Client: The target is amidophosphoribosyltransferase from Psychromonas: MPSNSKLICLHCEKKILSKRNYCLHCALPLAKTTEYCGDCLNKDYRFEHVHALGDYTKPLSTLIKQLKYQKQLIAGELLANLLVKSVLSRYTASELAQFDFLLAVPLHNKKLTSRGFNQAQIICDSLHKQLQIPIITHQISRNRLTTPQEGLTIKQRQRNVENAFVSNTRESYLLKDKNILVIDDVVTTGATTNSLCKTLLKQQVNSITVWCVSRTALEK

The starting minibinder is: HHHFSEEELEKLKKELVNWFVKLFKKENPNATPEEIAKYRAELEEFFDELMAGDDPEMRDFILNFFKKKMRKSENGDDGGDDDDDQ

Predicted complex (target, then binder):
């Protein structure tokens, strides 16, 4: 890759090689790269930013599906390796050293029982091994008292999202003033991610950054 | 940084598909021949789509990752690889 010999503008070169256009804040795919998209201006997103490896298209969409349905731990390690490569090109070593904890977006217990694993956790575990960032496992969990979103009205879905996560009060002091890295495989509306962010902010974390494999637009 | 010729890609695809099918059989000893054939077909489609894609850097990264995993696994299949310390 001769990119180093062409470093007239590192930022400009990355745009040309990436061929992706997205919101720099929430990673939503767009026609043109922008700092804040319409969703960011209209929604109260509580993360610093989202980093996505790529759009939800082949081959990433196929790898994500293999992880969800075929229980391919190798695919999860591969996705994590791709994500590491991507974040090493985006973040300096000093910025990476500022992250205190990884947190995989918790899966609803009903889905965990049917699938047998949490896809975000598989990716998160591999990131932990490669980046040496500790993982939060018991301090935040999915609220067992909420109903899965199927069959709910719009207002019921909003209430479910707002109450989707709870903190373990016995260990919540470990999160105060910490920089949290939230890991997910796919971010769609950002509603689940933002609910998790609000729960983390109640624990007085310093910052929340989201890494995902793909950020995708809502389908109508 | 490792680049594959078209002949290398086709050979590697065949090797990787066979390796993944071997792993699938090991993890699913009761899999029917129909389930194995379906899995093989899904793998072939994945690799065909990967090789037809517009991102050769991502393609080569993915293929090198799988190749490295396959080589480690083949050493373990012959009696374990006690020298693998990451």
């Amino acid at each position: 890759m001769p990119s180093n010999s062409k470093l007239i503008c590192l930022h400009c070169e990355k745009k040309i090689l990436s061929k992706r256009n997205y919101c720099l804040h929430c990673a939503l795919p767009l026609a043109k790269t922008t700092e804040y998209c319409g969703d960011c201006l209209n929604k109260d997103y509580r993360f610093e930013h989202v980093h996505a490896l790529g759009d939800y298209t082949k081959p990433l969409s196929t790898l994500i599906k293999q992880l969800k349905y075929q229980k391919q731990l190798i695919a999860g390690e591969l996705l994590a390796n791709l994500l590491v490569k991507s974040v090493l090109s985006r973040y300096t070593a000093s910025e990476l050293a500022q992250f205190d904890f990884l947190l995989a977006v918790p899966l609803h217990n009903k889905k965990l029982t049917s699938r047998g694993f949490n896809q975000a956790q598989i990716i998160c575990d591999s990131l932990h091994k490669q980046l040496q960032i500790p993982i939060i496992t018991h301090q935040i969990s999915r609220n067992r008292l909420t109903t899965p979103q199927e069959g709910l009205t719009i207002k019921q879905r909003q209430r479910n999202v707002e109450n989707a996560f709870v903190s373990n009060t016995r260990e919540s002091y470990l999160l105060k003033d910490k920089n949290i890295l939230v890991i997910d495989d796919v971010v769609t509306t950002g509603a689940t991610t933002n609910s998790l962010c609000k729960t983390l902010l109640k624990q007085q974390v310093n910052s929340i950054t989201v890494w995902c494999v793909s950020r995708t637009a809502l389908e109508k | 940084h490792h680049h594959f010729s078209e002949e290398e890609l086709e050979k590697l695809k065949k090797e990787l598909v066979n390796w993944f099918v071997k792993l699938f059989k090991k993890e699913n000893p009761n899999a029917t021949p129909e389930e194995i054939a379906k899995y093989r077909a899904e793998l072939e489609e994945f690799f065909d789509e990967l090789m037809a894609g517009d991102d050769p850097e991502m393609r080569d990264f993915i293929l090198n990752f799988f190749k490295k995993k396959m080589r480690k696994s083949e050493n373990g299949d012959d009696g374990g690889d006690d020298d693998d310390d990451q």

Consultant: All structures and effects of sequence changes discussed here come from computational prediction, not measurement.

Client: What does I62F do to the binder?

Consultant: The modelled interface deteriorates sharply. I62, in the binder's third helix, rests against target L78, and with phenylalanine there is no reliable placement on the target. The ring keeps the hydrophobic character but is probably too bulky. The starting design remains the template, the best so far and the basis for further swaps.

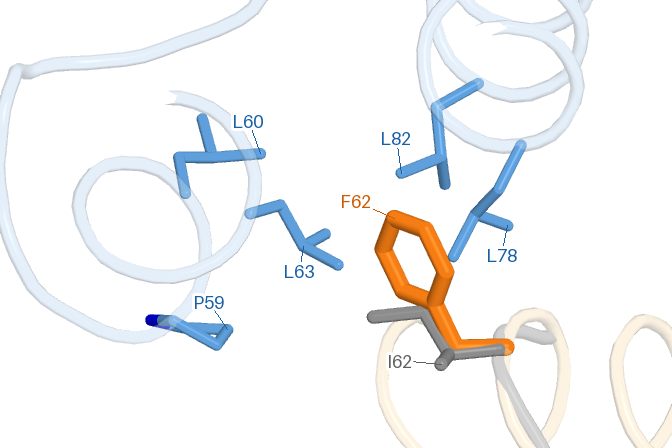
I62F on the earlier pose, near target L78 and L82, with the old side chain gray, the new one orange and target residues blue. Each close-up shows one of several predicted models, with close polar atoms joined by dashes; the description keeps to bonds found in a majority of the models.

Client: And M58S/I62V/F65Y, all in that helix?

Consultant: This design ranks far lower, with no dependable pose. In the template, M58 covers target P59 and L60, I62 meets L78, and F65 lies across E77, L78 and N81. Shrinking two hydrophobic side chains and adding a hydroxyl to the third plausibly undermines that packing, though their effects cannot be separated.

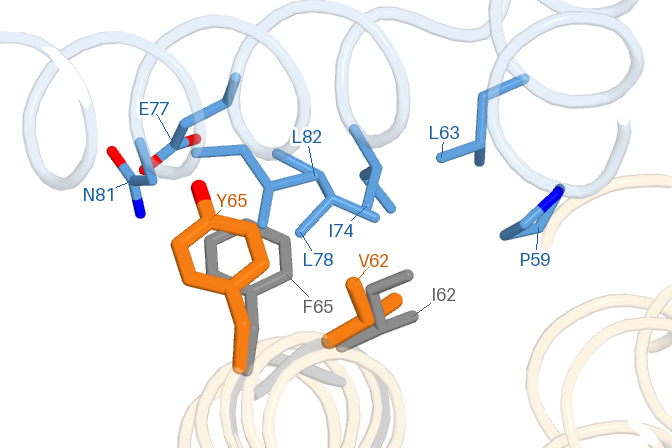
F65Y and I62V on the earlier pose, with target E77, L78 and N81.

Client: How about Y39H/I62V/F66V?

Consultant: It ranks lower. H39, in the second helix, still touches target Q70, and V62 still reaches L78. But where F66 covers target I74 and L78, valine only grazes L78. That lost hydrophobic cover is a likely cause, although no design tests F66V alone.

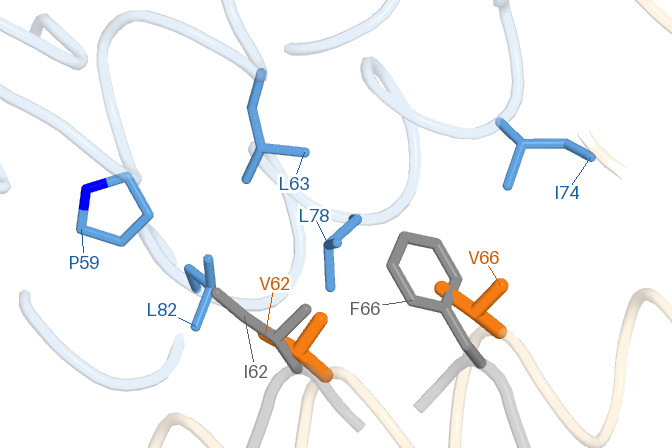
I62V and F66V beside target I74 and L78.

Client: What about W19V/F46E/F65L?

Consultant: The combination is predicted to be strongly deleterious, and its position on the target is uncertain. Three aromatic rings go: W19 in the first helix, which brushes target I74; F46 in the second, against T62 and L63; and F65. Placing a charge beside target L63 could be especially costly.

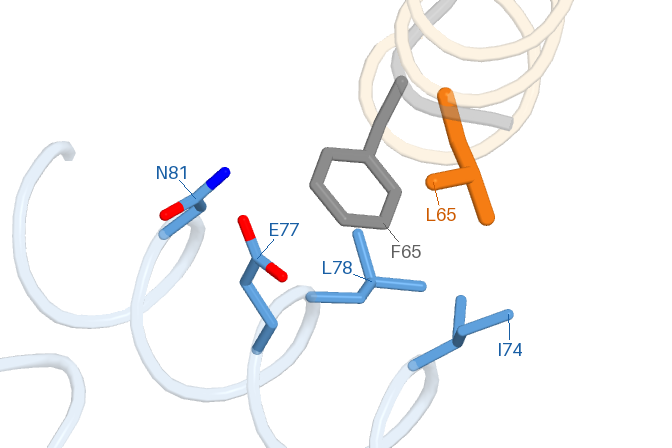
F65L on the earlier pose, with target E77, L78 and N81.

Client: How does E49Q/E57R/I62L fare?

Consultant: It ranks much lower and finds no convincing pose. Binder E49 and E57 form salt bridges with target K58 and K85, respectively. Glutamine removes one negative charge and arginine reverses the other, but I62 changes too, so charge may not be the explanation.

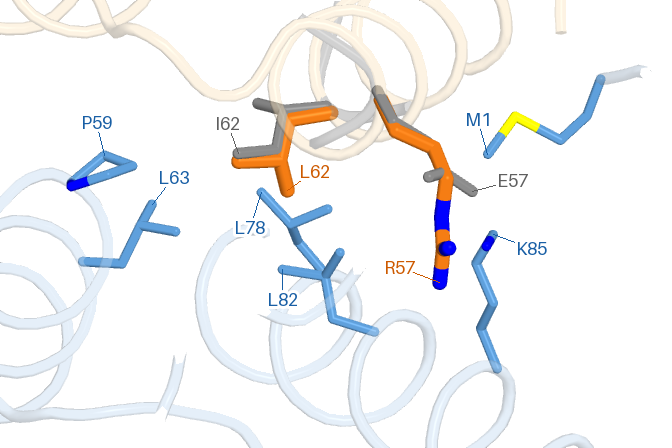
I62L and E57R on the earlier pose, with target L78 and K85.

Client: And Y39T alone?

Consultant: It is predicted to be neutral. The shorter threonine gives up tyrosine's contact with target Q70, while the binder shifts and its E45 gains a salt bridge to target K58. The ring seems dispensable here, or the new charge pair compensates. The template is unchanged.

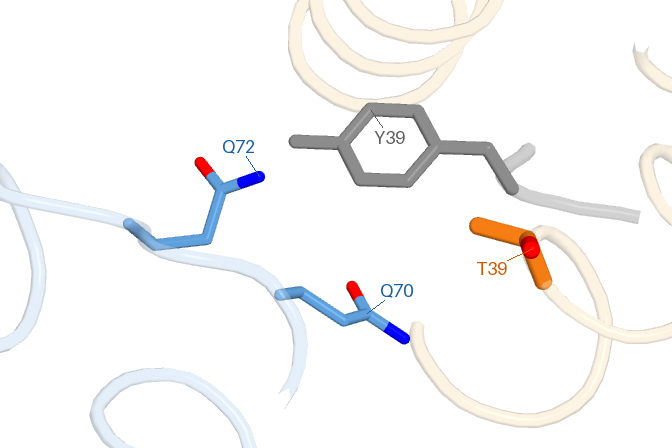
Y39T near target Q70 and Q72.

Client: What does I62L do by itself?

Consultant: The modelled interface deteriorates badly, leaving no trustworthy pose. Leucine matches isoleucine in size but branches farther from the backbone, so the fit against target L78 seems to depend on shape. Valine, branched like isoleucine, keeps that contact in Y39H/I62V/F66V. I62L could also account for the E49Q/E57R/I62L result without the charge swaps.

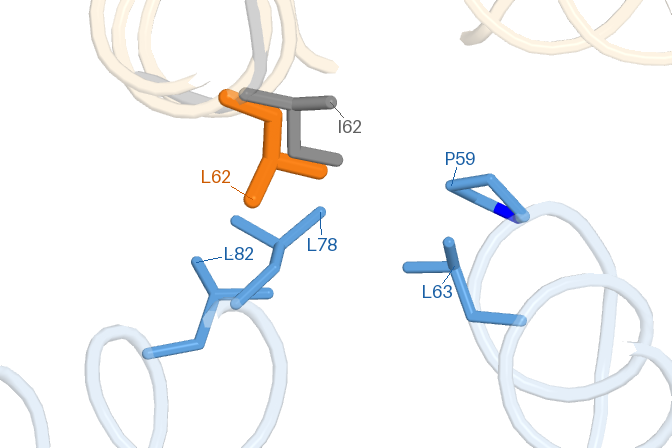
I62L on the earlier pose, among target P59, L63, L78 and L82.

Client: What happens with E10L/L43A/F66L?

Consultant: This design ranks lower, and its placement is unreliable. Binder E10 and L43, in the first and second helices, have no consistent target contact in the template. Losing the F66 ring over target I74 and L78 is the obvious suspect, though the other swaps might disturb the binder's fold.

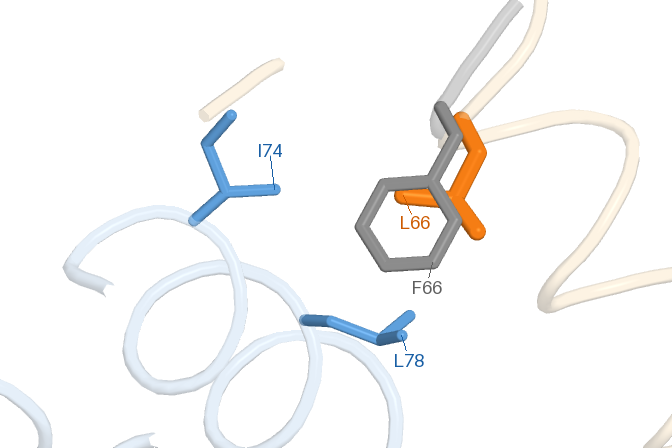
F66L with target I74 and L78.

Client: And F66R?

Consultant: That swap is predicted to be highly deleterious, with no settled pose. Arginine brings a flexible, charged side chain to target I74 and L78, nonpolar residues that probably suit phenylalanine's flat hydrophobic face much better.

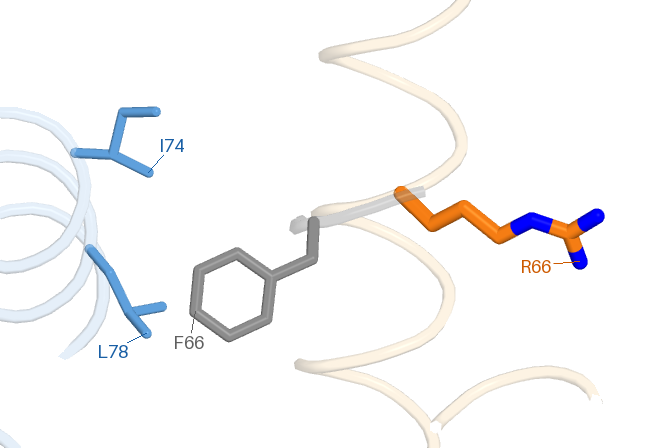
F66R on the earlier pose, facing target I74 and L78.

Client: How about W19Y/E42Q/F66W?

Consultant: It ranks far below the template and cannot be placed with confidence. The swaps alter W19's light touch on target I74, the E42 side chain that hydrogen bonds to target Q70, and the ring at 66. Tryptophan may be too large there, but the other swaps could contribute.

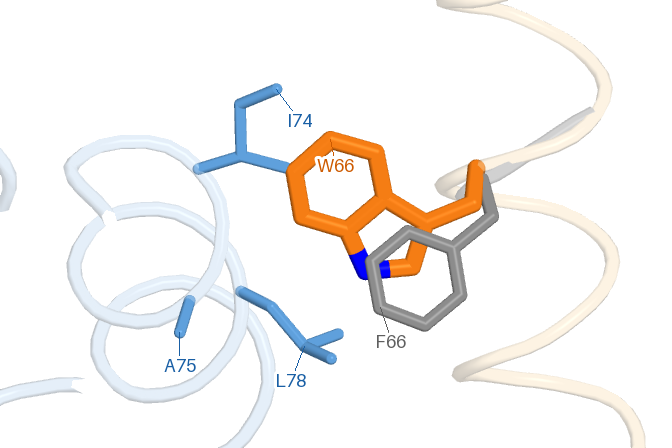
F66W on the earlier pose, with target I74, A75 and L78.

Client: What comes of M58L/F61M/F65L?

Consultant: The modelled interface deteriorates severely, and no clear pose emerges. F61 spans target L78, N81, L82 and K85 in the template, flanked by M58 and F65 on the same helical face. All three replacements are hydrophobic, which suggests this face also needs particular shapes, perhaps the broad rings.

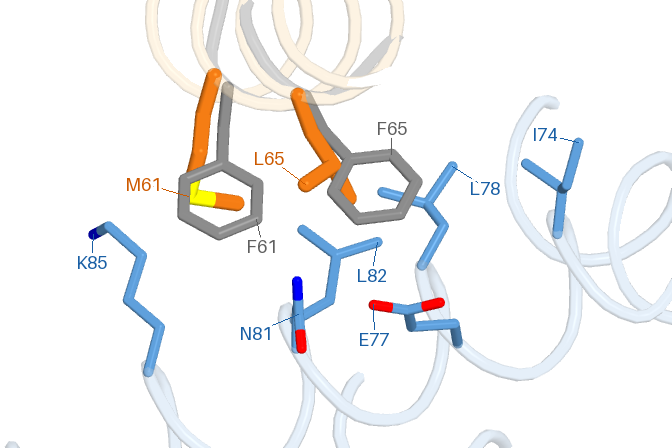
F61M and F65L on the earlier pose, along target E77, L78, N81, L82 and K85.

Client: And F46L?

Consultant: The ranking is essentially unchanged. Leucine keeps the contacts with target T62 and L63 and adds P59, while binder E45 gains a salt bridge to target K58. This position apparently needs hydrophobic bulk more than a ring. The swap is not carried forward.

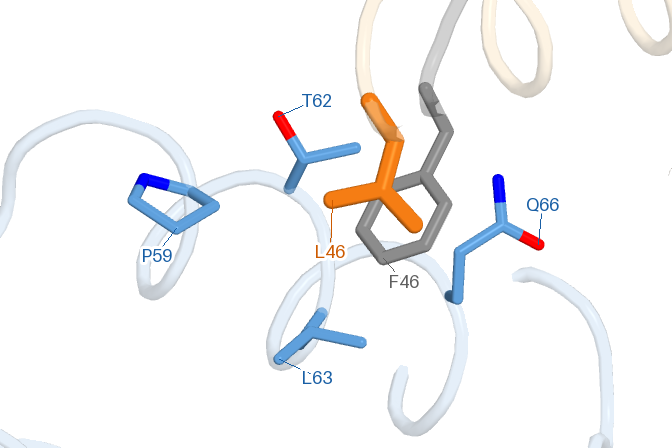
F46L with target P59, T62 and L63.

Client: What about L12M/L43M/D54E?

Consultant: The modelled interface improves, and this becomes the template. Unlike the leucine it replaces, M43 reaches target Q66. The binder shifts: its Y39 gains a hydrogen bond to target Q66, E45 pairs with K58, and F46 reaches P59. Position 12 in the first helix and loop position 54 have no lasting target contact before or after. Methionine's reach at 43 may help, but no swap is isolated.

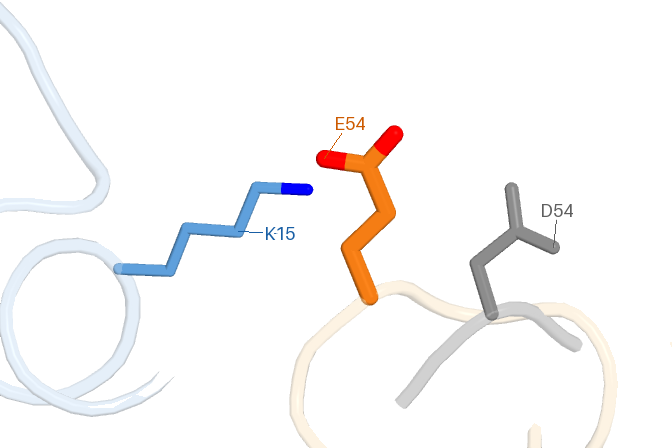
D54E near target K15.

Client: From there, what does E45D/E54Y/K69I do?

Consultant: It ranks much lower, without a credible pose. Aspartate shortens the side chain pairing with target K58, and isoleucine removes the salt bridge from K69, in the third helix, to target E77. Tyrosine replaces a loop residue with no regular target contact. Disrupted charge pairing is a plausible explanation.

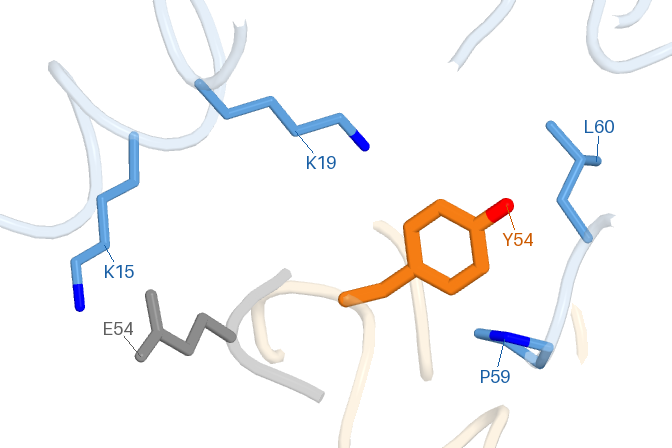
E54Y on the earlier pose, with target K15, K19, P59 and L60.

Client: And F20L?

Consultant: The swap is predicted to be strongly beneficial and joins the template. F20, in the first helix, touches target I74 in the starting design but no longer does so consistently after L12M/L43M/D54E. Leucine restores that contact. Binder F24 and Y39 now rest against target Q72, and E42 hydrogen bonds to Q70, while Y39 lets go of Q66 and Q70. The smaller side chain may let the helices settle more snugly around I74.

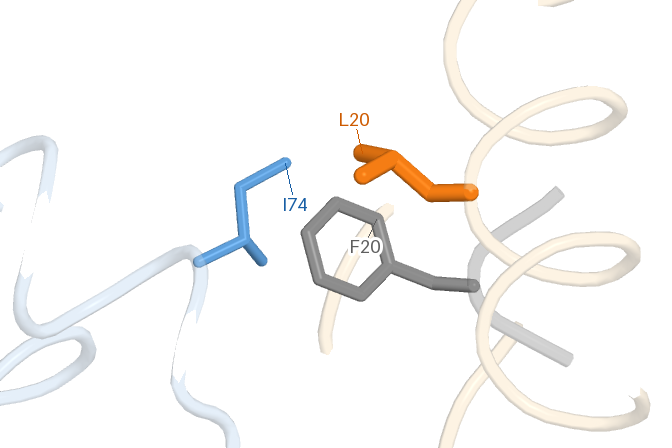
F20L beside target I74.

Client: How does L20H/L23Q/I62L compare?

Consultant: It ranks far lower. In the template, L20 and L23 both lie against target I74, and I62 meets L78 and L82. The variant sits differently: H20 only skims target Q132, Q23 has no stable contact, and L62 brushes V84 and L131. Polar side chains probably suit I74 poorly, and I62L is already deleterious alone in the starting design.

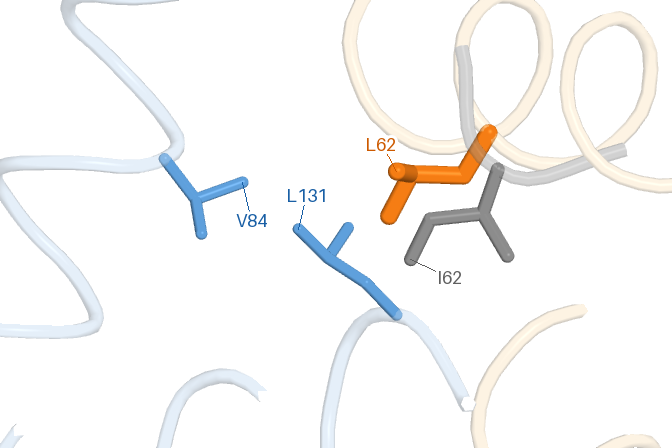
I62L with target V84 and L131, the old binder overlaid on the new pose.

Client: What about L23M/E49T/I62M?

Consultant: The modelled interface deteriorates as the binder shifts. M23 loses target I74, T49 loses K58, and M62 trades L78 and L82 for L131. The binder's contacts with target Q70 and Q72 also disappear. Flexible methionines may hold the pose less precisely than branched side chains, though E49T could share responsibility.

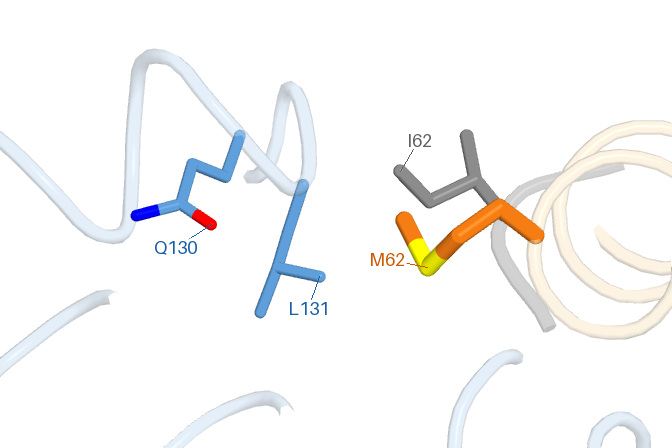
I62M with target Q130 and L131, the old binder overlaid on the new pose.

Client: And L50F/F65A/K69N?

Consultant: These swaps are predicted to be very deleterious, leaving the pose uncertain. Alanine strips away the ring covering target I74, E77 and L78, and asparagine cannot keep the salt bridge to E77. Phenylalanine adds bulk in the second helix, where L50 only just reaches target P59. Any of these could contribute.

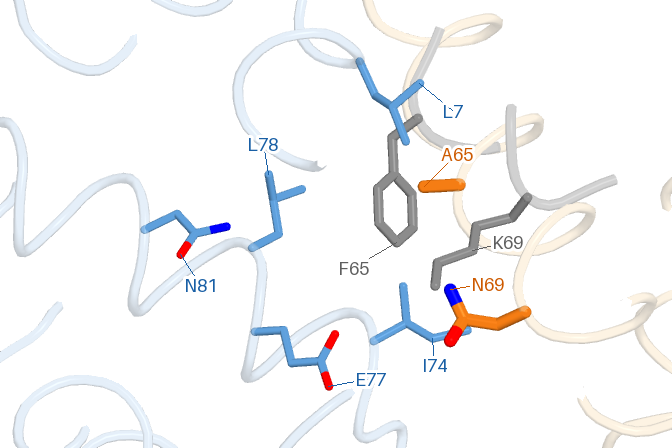
F65A and K69N with target I74, E77 and L78.

Client: Which design is best overall, and what does this target want?

Consultant: The best carries L12M/F20L/L43M/D54E and ranks far above the start, with a confidently predicted interface: HHHFSEEELEKMKKELVNWLVKLFKKENPNATPEEIAKYRAEMEEFFDELMAGEDPEMRDFILNFFKKKMRKSENGDDGGDDDDDQ

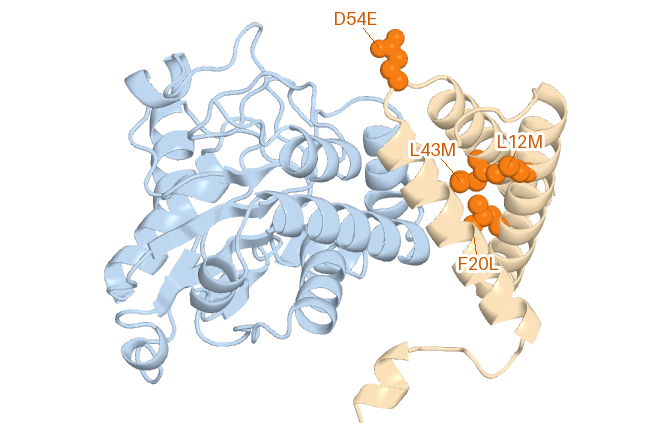
The final complex, with the target pale blue, the binder pale orange and side chains that differ from the start as orange spheres.

The predictions favor a closely fitted hydrophobic face over target I74, L78 and L82. The binder's third helix supplies most of it through phenylalanines at 61, 65 and 66 and isoleucine at 62, although the evidence for 61 and 65 comes from combined swaps. In the first helix, leucine is favored over phenylalanine at 20, joining W19 and L23 around target I74.

A second patch centers on target P59. Binder M58 covers it along with I16 and L17, and position 46 reaches it along with T62 and L63, accepting phenylalanine or leucine in the starting design.

Polar contacts border these patches: binder E45 and K69 form salt bridges with target K58 and E77, E42 hydrogen bonds to Q70, and D55 to the backbone of L17. Their individual value is untested. Binder F24 and Y39 lie against target Q72, though 39 tolerates threonine in the starting design.

The predictions argue against reshaping position 62, even to leucine, and against a positive charge at 66. Designs that shrink the third helix's rings or put polar residues against the hydrophobic patches also rank lower.